# Mutating an antibody Fv against a DUF779 domain protein

The target is a DUF779 domain-containing protein from Betaproteobacteria.

Target sequence: MAIQRVVASDAALNLINDLKLRHGELIFHQSGGCCDGSAPMCFAAGEFMLGDADILLGEIGNVPFYMSKSQYEYWKHTQLIIDAIPGNGGMFSLERPSGLRFITRSRLFTDEELSDL

Starting Fv, with heavy chain (HC) and light chain (LC) each numbered sequentially: VH: EVQLQESGPSLVKPSQTLSLTCSVTGDSVTKGYWSWIRKFPGNKLEYMGYIRYDGVTEYHPSLKSRISITRDTSKNQHYLQLSSVTTEDTATYYCANGLLNYWGEGTLVTVSA VL: DIVLTQSPATLSVTPGDSVSLSCRASQSVSTKLHWYQQKSHESPRLLIKYASTRMSGIPSRFSGSGSGTDFTLSINSVETEDFGMYFCQQMNEDSVTFGGGTKLEIK

Predicted structure:
Amino acid sequence: MAIQRVVASDAALNLINDLKLRHGELIFHQSGGCCDGSAPMCFAAGEFMLGDADILLGEIGNVPFYMSKSQYEYWKHTQLIIDAIPGNGGMFSLERPSGLRFITRSRLFTDEELSDL
Amino acid sequence: EVQLQESGPSLVKPSQTLSLTCSVTGDSVTKGYWSWIRKFPGNKLEYMGYIRYDGVTEYHPSLKSRISITRDTSKNQHYLQLSSVTTEDTATYYCANGLLNYWGEGTLVTVSA
Amino acid sequence: DIVLTQSPATLSVTPGDSVSLSCRASQSVSTKLHWYQQKSHESPRLLIKYASTRMSGIPSRFSGSGSGTDFTLSINSVETEDFGMYFCQQMNEDSVTFGGGTKLEIK
Repeated sequence: MAIQRVVASDAALNLINDLKLRHGELIFHQSGGCCDGSAPMCFAAGEFMLGDADILLGEIGNVPFYMSKSQYEYWKHTQLIIDAIPGNGGMFSLERPSGLRFITRSRLFTDEELSDL
Repeated sequence: EVQLQESGPSLVKPSQTLSLTCSVTGDSVTKGYWSWIRKFPGNKLEYMGYIRYDGVTEYHPSLKSRISITRDTSKNQHYLQLSSVTTEDTATYYCANGLLNYWGEGTLVTVSA
Repeated sequence: DIVLTQSPATLSVTPGDSVSLSCRASQSVSTKLHWYQQKSHESPRLLIKYASTRMSGIPSRFSGSGSGTDFTLSINSVETEDFGMYFCQQMNEDSVTFGGGTKLEIK
């Protein structure tokens, strides 16, 4: 089984499935942030326009997850684990009315995992 | 592609209510967020507020006593109402999506006696 | 509210010059700072999102940098089509605000 750069918890997958039923196709984007590494944002696929520094990191719940190149340089040695916890989602993120917010947890890849990427 | 078009009167008298329509094609107003922005003479932009897909609105604090953003999902439109206008409300009004990626053409509204 | 201060207010240049436009936020906006161009009689056009990501179709002479409170839009070798207004805009978790704009005009 190939190691993935981004994965999701069961809570995040449940929230993703609920959002897909309401909004259709989705997209995730995680931009750089100065103090907290930024939270992932969830948009309807037609709302978010990609730019030249956006890279596809992988998929969670069959939803593409994009990251800026600058964030990729910060995160490239870690696996991102997208979770959903109680709270208010970011302004304009689709989960905001749900009472949940997406967050990024992370772990370092092992040397073996890095070689398998 | 999402496309947006503003419509409404270009001249409004002081103390009246300014009413504008945003017609949306290429996406549904029941999804995402939908915003109103205005540009004053002198090129100053002001974010006025949004309506969210569940009908919840948030407004600029300076406007919230006078502003209403509503929608008609059957027509795929959202609306701006600004009450008790003065000449200081003269501006070009734009509708946009929530991320401000897609903007309407803008409509100039002049408030004059 | 987060205040965005753009400087200079007006920048007069000859085509071919390279310029930098400044946007300073009153508190950190992380990288959630975006740049728009607005030419006469047109709607604003998004140039750069999230401080440094250039939108599709925007010429490579445009670039953005910065994080936190200090942001810069750079135009390497200004062309005649680049004259107009430039706005920064922030979109944090609580608000959307615009800078006062920089007018880029021909000397």

All structures and outcomes here are computed predictions, with nothing measured in the lab.

## 1. LC Ser95Ile

LC Ser95Ile leaves predicted affinity about the same. This CDR-L3 position only grazes target Met91 with either side chain, so the added hydrophobic bulk apparently finds little to bury. Elsewhere, LC Ser30 comes up against target Asp36. The starting design remains the parent.

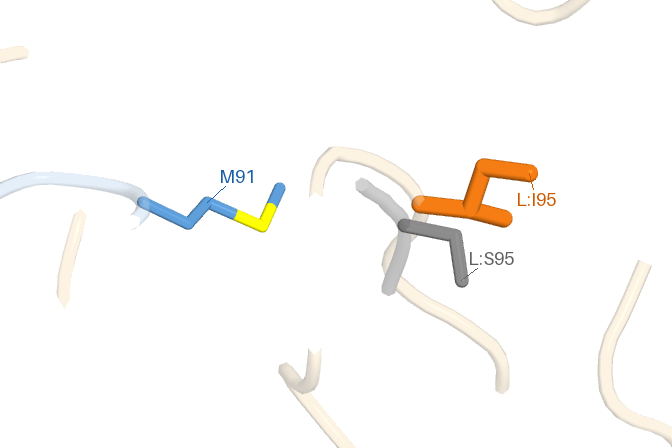
LC Ser95Ile beside target Met91, with the old side chain gray, the new one orange and target residues blue. In every panel, a dashed line is a polar contact in that particular model; the text follows the consensus of the predictions, so the two can differ.

## 2. HC Gly98Tyr

HC Gly98Tyr is predicted to impair binding severely. The CDR-H3 glycine hardly reaches target Phe92, whereas tyrosine lies against both Phe43 and Phe92. However, two hydrogen bonds disappear: HC Asn101 to the backbone of target Glu47, and one from the LC Arg54 backbone to target Asp52. The ring may be too large to fit without shifting its neighbors. Glycine stays.

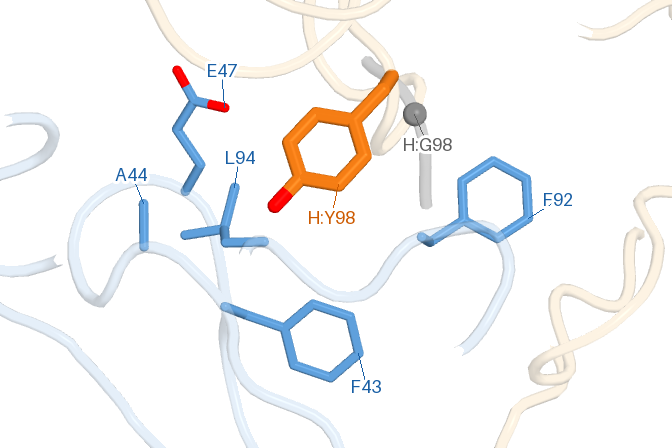
HC Gly98Tyr with target Phe43, Glu47 and Phe92.

## 3. LC Tyr50Glu

With LC Tyr50Glu, predicted affinity is higher. The CDR-L2 tyrosine rests on target His29, Ser31 and Phe48. Glutamate keeps only the Ser31 contact among these, but hydrogen-bonds to that serine and to the Gly32 backbone.

CDR-L1 also engages: LC Ser30 and Thr31 bond to the backbones of target Asp36 and Gly33, respectively, and LC Lys32 meets target Gly32. One LC Arg54 bond to target Asp52 is lost. The target's glycine-rich loop exposes backbone groups, which probably suit polar partners better than a bulky ring. This mutant becomes the parent.

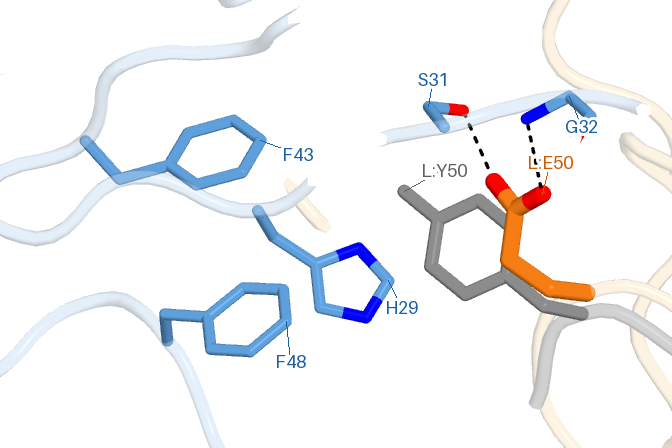
LC Tyr50Glu with target His29, Ser31, Gly32 and Phe48.

## 4. HC Tyr50Phe, HC Asn101Glu, LC Lys32Asn

Together, HC Tyr50Phe, HC Asn101Glu and LC Lys32Asn are predicted to diminish binding sharply. HC position 50 keeps its contact with target Phe92. HC Glu101 moves its hydrogen bond from the target's Glu47 backbone to that of Met49, and brings negative charge near Glu47.

LC Lys32 touches target Ser31 and Gly32 and bonds to the Gly37 backbone, while the shorter asparagine bonds only to Gly32. LC Glu50 also loses its bond to target Ser31. Charge repulsion and a loosened polar network are both plausible causes, but cannot be separated. The parent is kept.

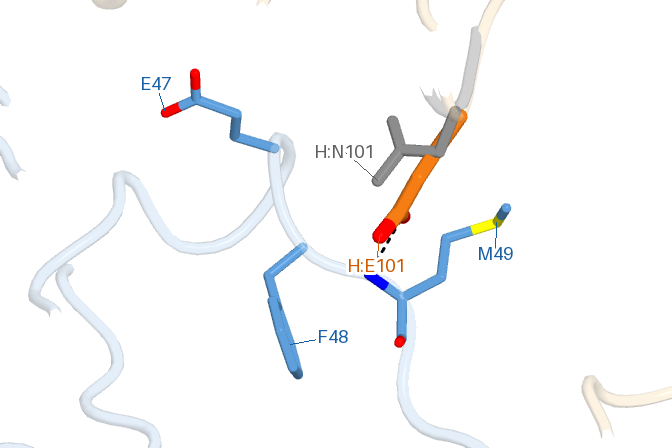
HC Asn101Glu with target Glu47, Phe48 and Met49.

## 5. HC Glu58Lys

HC Glu58Lys has little effect on predicted binding. The CDR-H2 glutamate just brushes target Met91, and lysine places a positive charge near target Arg96. Tolerance of this charge reversal suggests a peripheral, solvent-exposed position. The mutation is dropped.

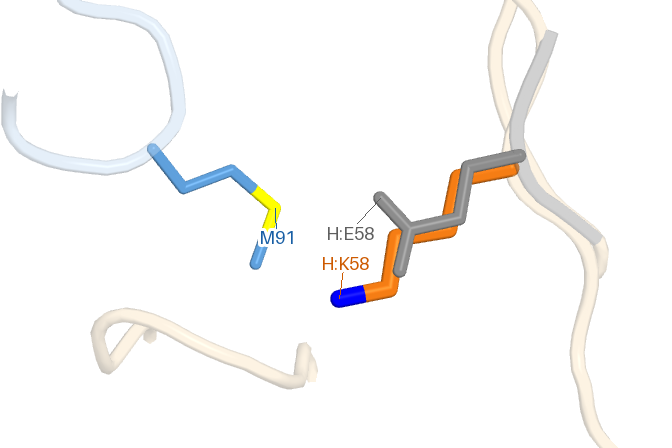
HC Glu58Lys near target Met91.

## 6. HC Asp27Arg

HC Asp27Arg is predicted to boost binding. Aspartate at this CDR-H1 position has no lasting contact with the target. The longer arginine reaches target Gly46 and Glu47 and hydrogen-bonds to the Gly46 backbone. Swapping negative for positive charge may also suit this acidic spot, although no salt bridge appears. Arg27 joins LC Glu50 in the parent.

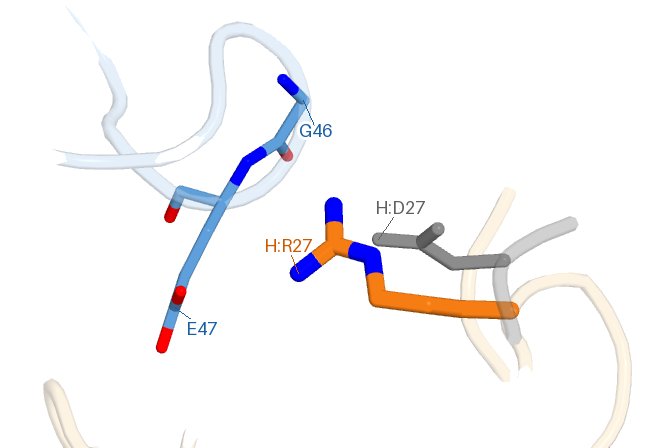
HC Asp27Arg with target Gly46 and Glu47.

## 7. HC Arg27Asp, LC Thr31Ser, LC Glu50Tyr

Predicted affinity is lower for HC Arg27Asp combined with LC Thr31Ser and LC Glu50Tyr. HC Asp27 lets go of target Gly46 and Glu47. LC Tyr50 returns to target His29, Ser31 and Phe48 without glutamate's hydrogen bonds. LC Ser31 still touches target Gly32, but lacks threonine's bonds to the Gly32 and Gly33 backbones, and LC Lys32 loses its hold on the same loop.

The result fits the undoing of two earlier gains, though the serine's share is unresolved here. The parent stands.

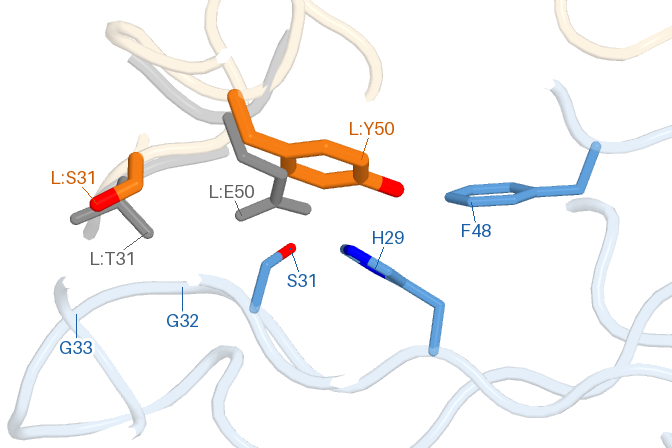
LC Glu50Tyr and LC Thr31Ser with target His29, Ser31, Gly32, Gly33 and Phe48.

## 8. HC Arg27Asp, HC Tyr53Lys, HC Leu99Ile

The combination of HC Arg27Asp, Tyr53Lys and Leu99Ile leaves predicted affinity essentially unchanged. Position 27 again disengages. In CDR-H2, Tyr53 covers target Arg22, His23, Leu94 and Pro97 and bonds to the Leu94 backbone, while lysine holds none of these. In CDR-H3, isoleucine keeps target Phe43 but trades Glu47 and Phe48 for Phe92.

HC Tyr47 now meets target Met91 and Phe92, HC Tyr33 shifts its backbone bond from target Ser93 to Phe92, and HC Arg52 is no longer close to the like-charged target Arg96. These adjustments may offset the losses, but the contacts do not settle it. None of the mutations is retained.

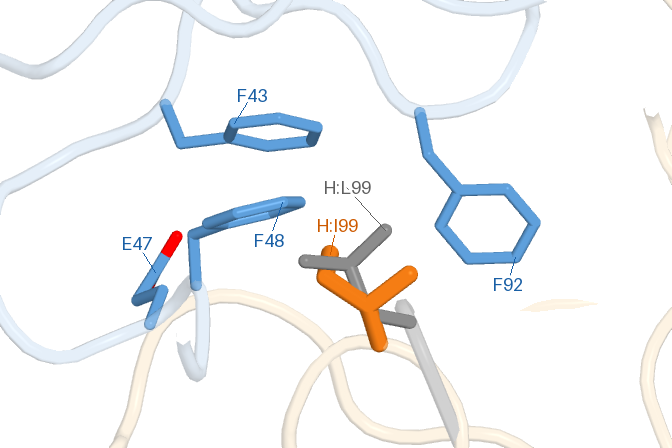
HC Leu99Ile with target Phe43, Glu47, Phe48 and Phe92.

## 9. HC Tyr50Trp

Predicted binding holds steady with HC Tyr50Trp. Tyrosine in this CDR-H2 position touches target Met91 and Phe92, and tryptophan only Phe92. HC Leu99 gains contact with target Phe92, while HC Tyr33 loses its bond to target Ser93. The larger ring seems to fit without adding anything overall, and tyrosine stays.

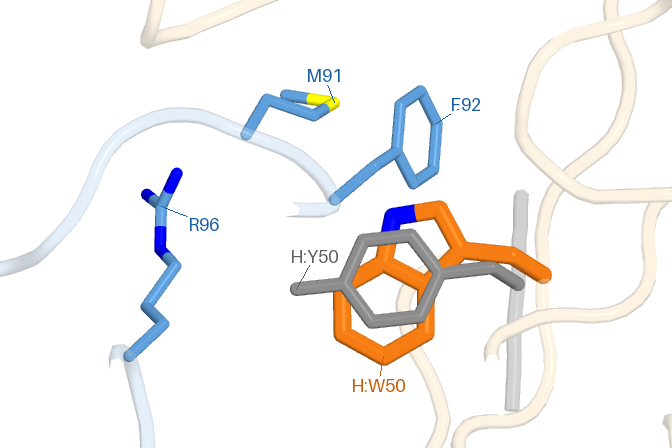
HC Tyr50Trp with target Met91, Phe92 and Arg96.

## 10. HC Asn97Lys

HC Asn97Lys is predicted to diminish binding. The CDR-H3 asparagine scarcely contacts target Glu47, and lysine forms a salt bridge with it. Yet HC Asn101 loses its bond to the Glu47 backbone, and HC Leu99 swaps target Glu47 for Phe92. The ion pair may not repay the disturbance of its neighbors, so asparagine is kept.

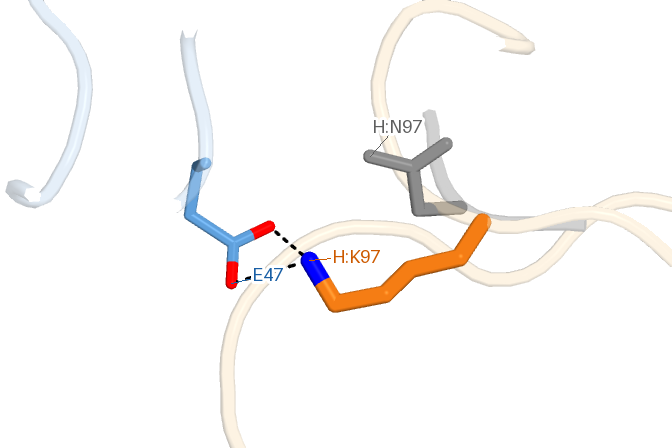
HC Asn97Lys beside target Glu47.

## 11. HC Tyr102Arg

HC Tyr102Arg neither raises nor lowers predicted affinity appreciably. Both side chains lie against target Met49 from the end of CDR-H3, and arginine adds hydrogen bonds to the target's Gly46 and Glu47 backbones. Such bonds may merely replace ones made with water. The parent is unchanged.

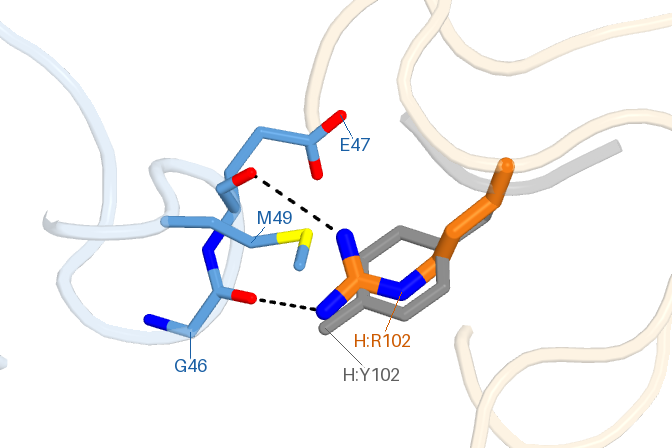
HC Tyr102Arg with target Gly46, Glu47 and Met49.

## 12. HC Lys31Ser, HC Leu99Ile, HC Asn101Gln

As a set, HC Lys31Ser, Leu99Ile and Asn101Gln are predicted to improve binding. In CDR-H1, lysine's bond to the target Arg22 backbone gives way to a serine bond with target His23. Isoleucine leaves target Glu47 and now touches three aromatic rings, Phe43, Phe48 and Phe92, a good chemical match for a branched hydrophobic side chain.

Glutamine bonds to the target's Met49 backbone in place of Glu47, as glutamate did in mutant 4, but without the charge. HC Asn97 takes over the Glu47 backbone, and HC Tyr102 also contacts that residue. The gain cannot be assigned to one mutation, and all three enter the parent.

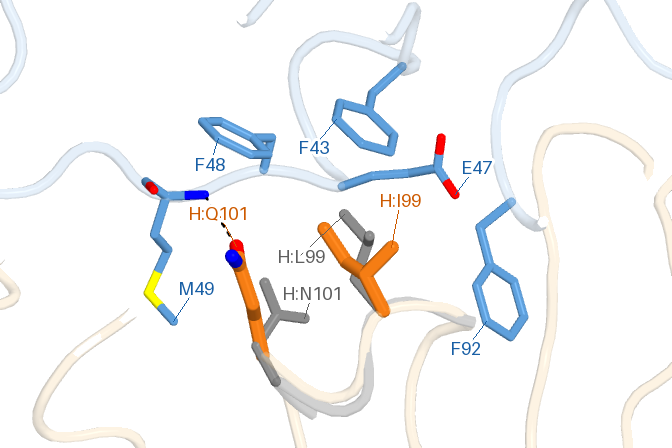
HC Leu99Ile and HC Asn101Gln with target Phe43, Glu47, Phe48, Met49 and Phe92.

## 13. HC Ser31His, HC Ser35Gly, HC Tyr53Lys

With HC Ser31His, Ser35Gly and Tyr53Lys, predicted affinity is much lower. Histidine gives up the bond to target His23 and only skims Glu47. Glycine removes a faint contact with target Phe92. Of tyrosine's partners on the target, Lys53 retains only His23.

HC Arg27 also leaves target Gly46 and Glu47. HC Tyr33 again switches to target Phe92, and new contacts from HC Gly32 and Tyr47 evidently do not compensate. Since mutant 8 tolerates Tyr53Lys, the damage may depend on the accompanying mutations. The parent is retained.

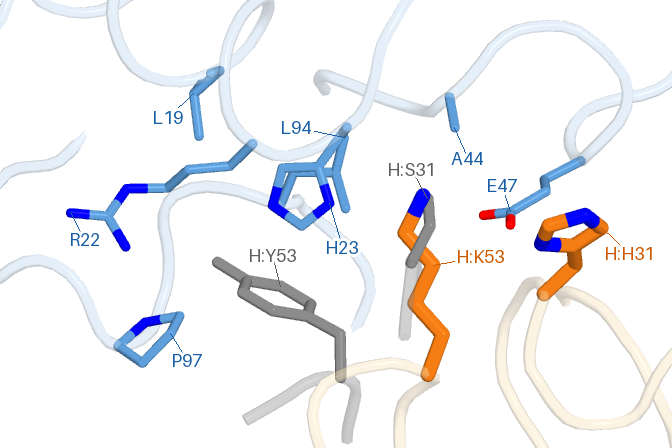
HC Tyr53Lys and HC Ser31His with target Arg22, His23, Glu47, Leu94 and Pro97.

## 14. HC Arg27Asp, HC Ser31Lys, HC Tyr33His

Three CDR-H1 mutations, HC Arg27Asp, Ser31Lys and Tyr33His, are together predicted to impair binding. Aspartate hardly reaches target Gly46 and Glu47, and lysine loses serine's bond to target His23. Histidine stays on target Phe92 but bonds to the Met91 backbone instead of Ser93. HC Tyr102 also parts from target Glu47. Several small losses probably add up, and the mutant is set aside.

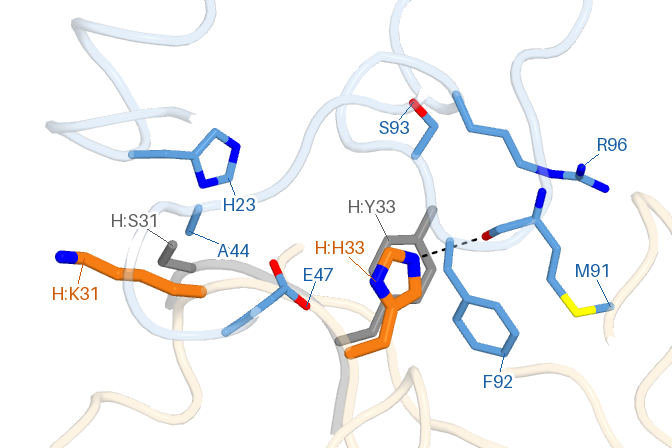
HC Tyr33His and HC Ser31Lys with target His23, Met91, Phe92 and Ser93.

## 15. LC Thr31Ser

On its own, LC Thr31Ser makes no real difference to predicted affinity. Serine keeps the contact with target Gly32 and loses the bond to the Gly33 backbone. That bond therefore seems dispensable, which points to the two reversions as the likelier cause of the drop in mutant 7. Threonine stays.

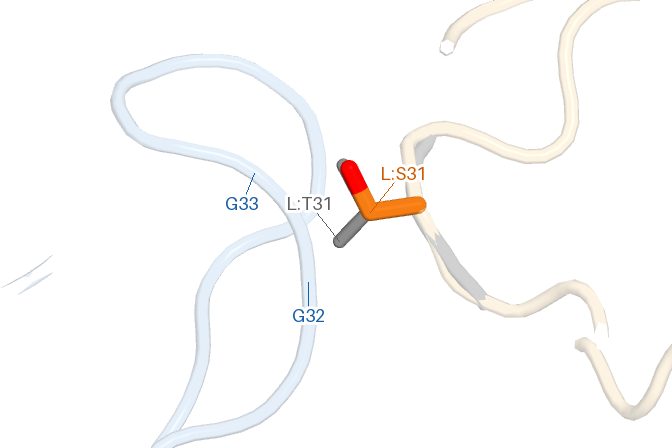
LC Thr31Ser with target Gly32 and Gly33.

## 16. HC Gly32Ser, HC Tyr33Ile, HC Ile99Phe

HC Gly32Ser, Tyr33Ile and Ile99Phe together are predicted to diminish binding greatly. Serine adds a hydrogen bond to target Glu47, where glycine makes only glancing contact. Ile33 still touches target Phe92 but has no hydroxyl to bond to Ser93. Phe99 keeps target Phe43 and Phe48 and loses Phe92.

LC Glu93 gains a backbone bond with target Met91, but HC Ser31 loses target His23 and HC Arg27 loses target Gly46. Extra bulk at positions 32 and 99, or the missing ring at 33, could be responsible. The parent is kept.

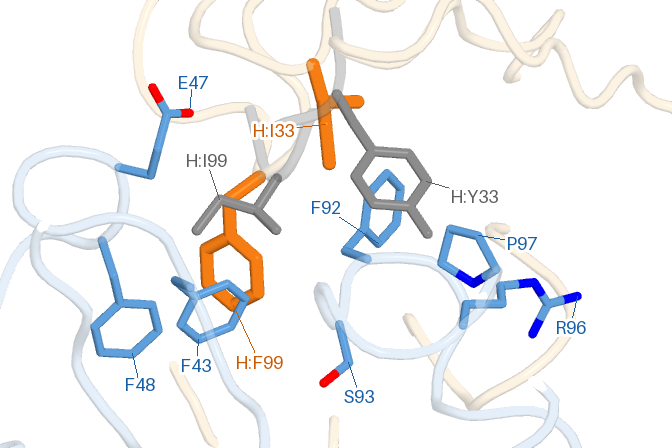
HC Ile99Phe and HC Tyr33Ile with target Phe43, Phe48, Phe92 and Ser93.

## Best design and what the predictions favor

Mutant 12 is the best design, with a confidently modelled interface and much higher predicted affinity than the start. It carries LC Tyr50Glu and HC Asp27Arg, Lys31Ser, Leu99Ile and Asn101Gln.

Final sequences: VH: EVQLQESGPSLVKPSQTLSLTCSVTGRSVTSGYWSWIRKFPGNKLEYMGYIRYDGVTEYHPSLKSRISITRDTSKNQHYLQLSSVTTEDTATYYCANGILQYWGEGTLVTVSA VL: DIVLTQSPATLSVTPGDSVSLSCRASQSVSTKLHWYQQKSHESPRLLIKEASTRMSGIPSRFSGSGSGTDFTLSINSVETEDFGMYFCQQMNEDSVTFGGGTKLEIK

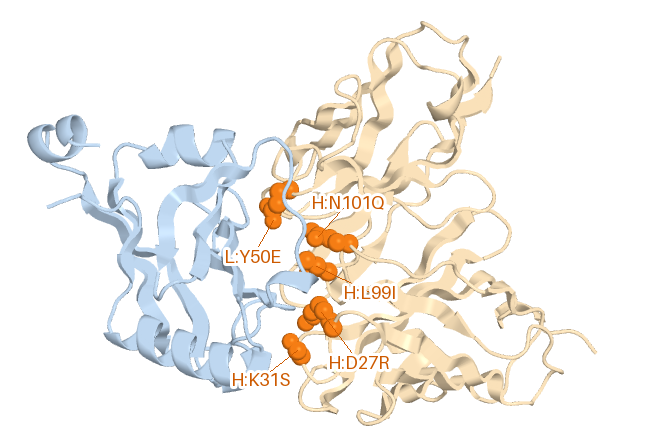
The final complex, with the target pale blue, the binder pale orange and side chains that differ from the start as orange spheres.

At target Phe43, Phe48 and Phe92, the predictions favor an aliphatic side chain at HC 99 beside a glycine at HC 98. HC Tyr33, HC Tyr50, LC Met91 and LC Val96 complete the hydrophobic contact with target Phe92.

The target loop from Ser31 to Gly37 favors hydrogen-bonding partners, chiefly LC Glu50, supported by LC Ser30 and Lys32. Target Gly46 to Met49 suits a long, positive HC Arg27 and neutral amides at HC 97 and 101. Target His23 pairs with a small HC Ser31 and with HC Tyr53, although neither is tested alone. Salt bridges from LC Lys49, Arg54 and Glu93 to target Asp54, Asp52 and Arg101, respectively, are present in both the starting and final models but are also untested.

The predictions disfavor tyrosine at HC 98 and lysine at HC 97, where new contacts come at the cost of existing ones. Glutamate at HC 101, phenylalanine at HC 99 and replacements for HC Tyr33 also call for caution, though each fares poorly only as part of a combination.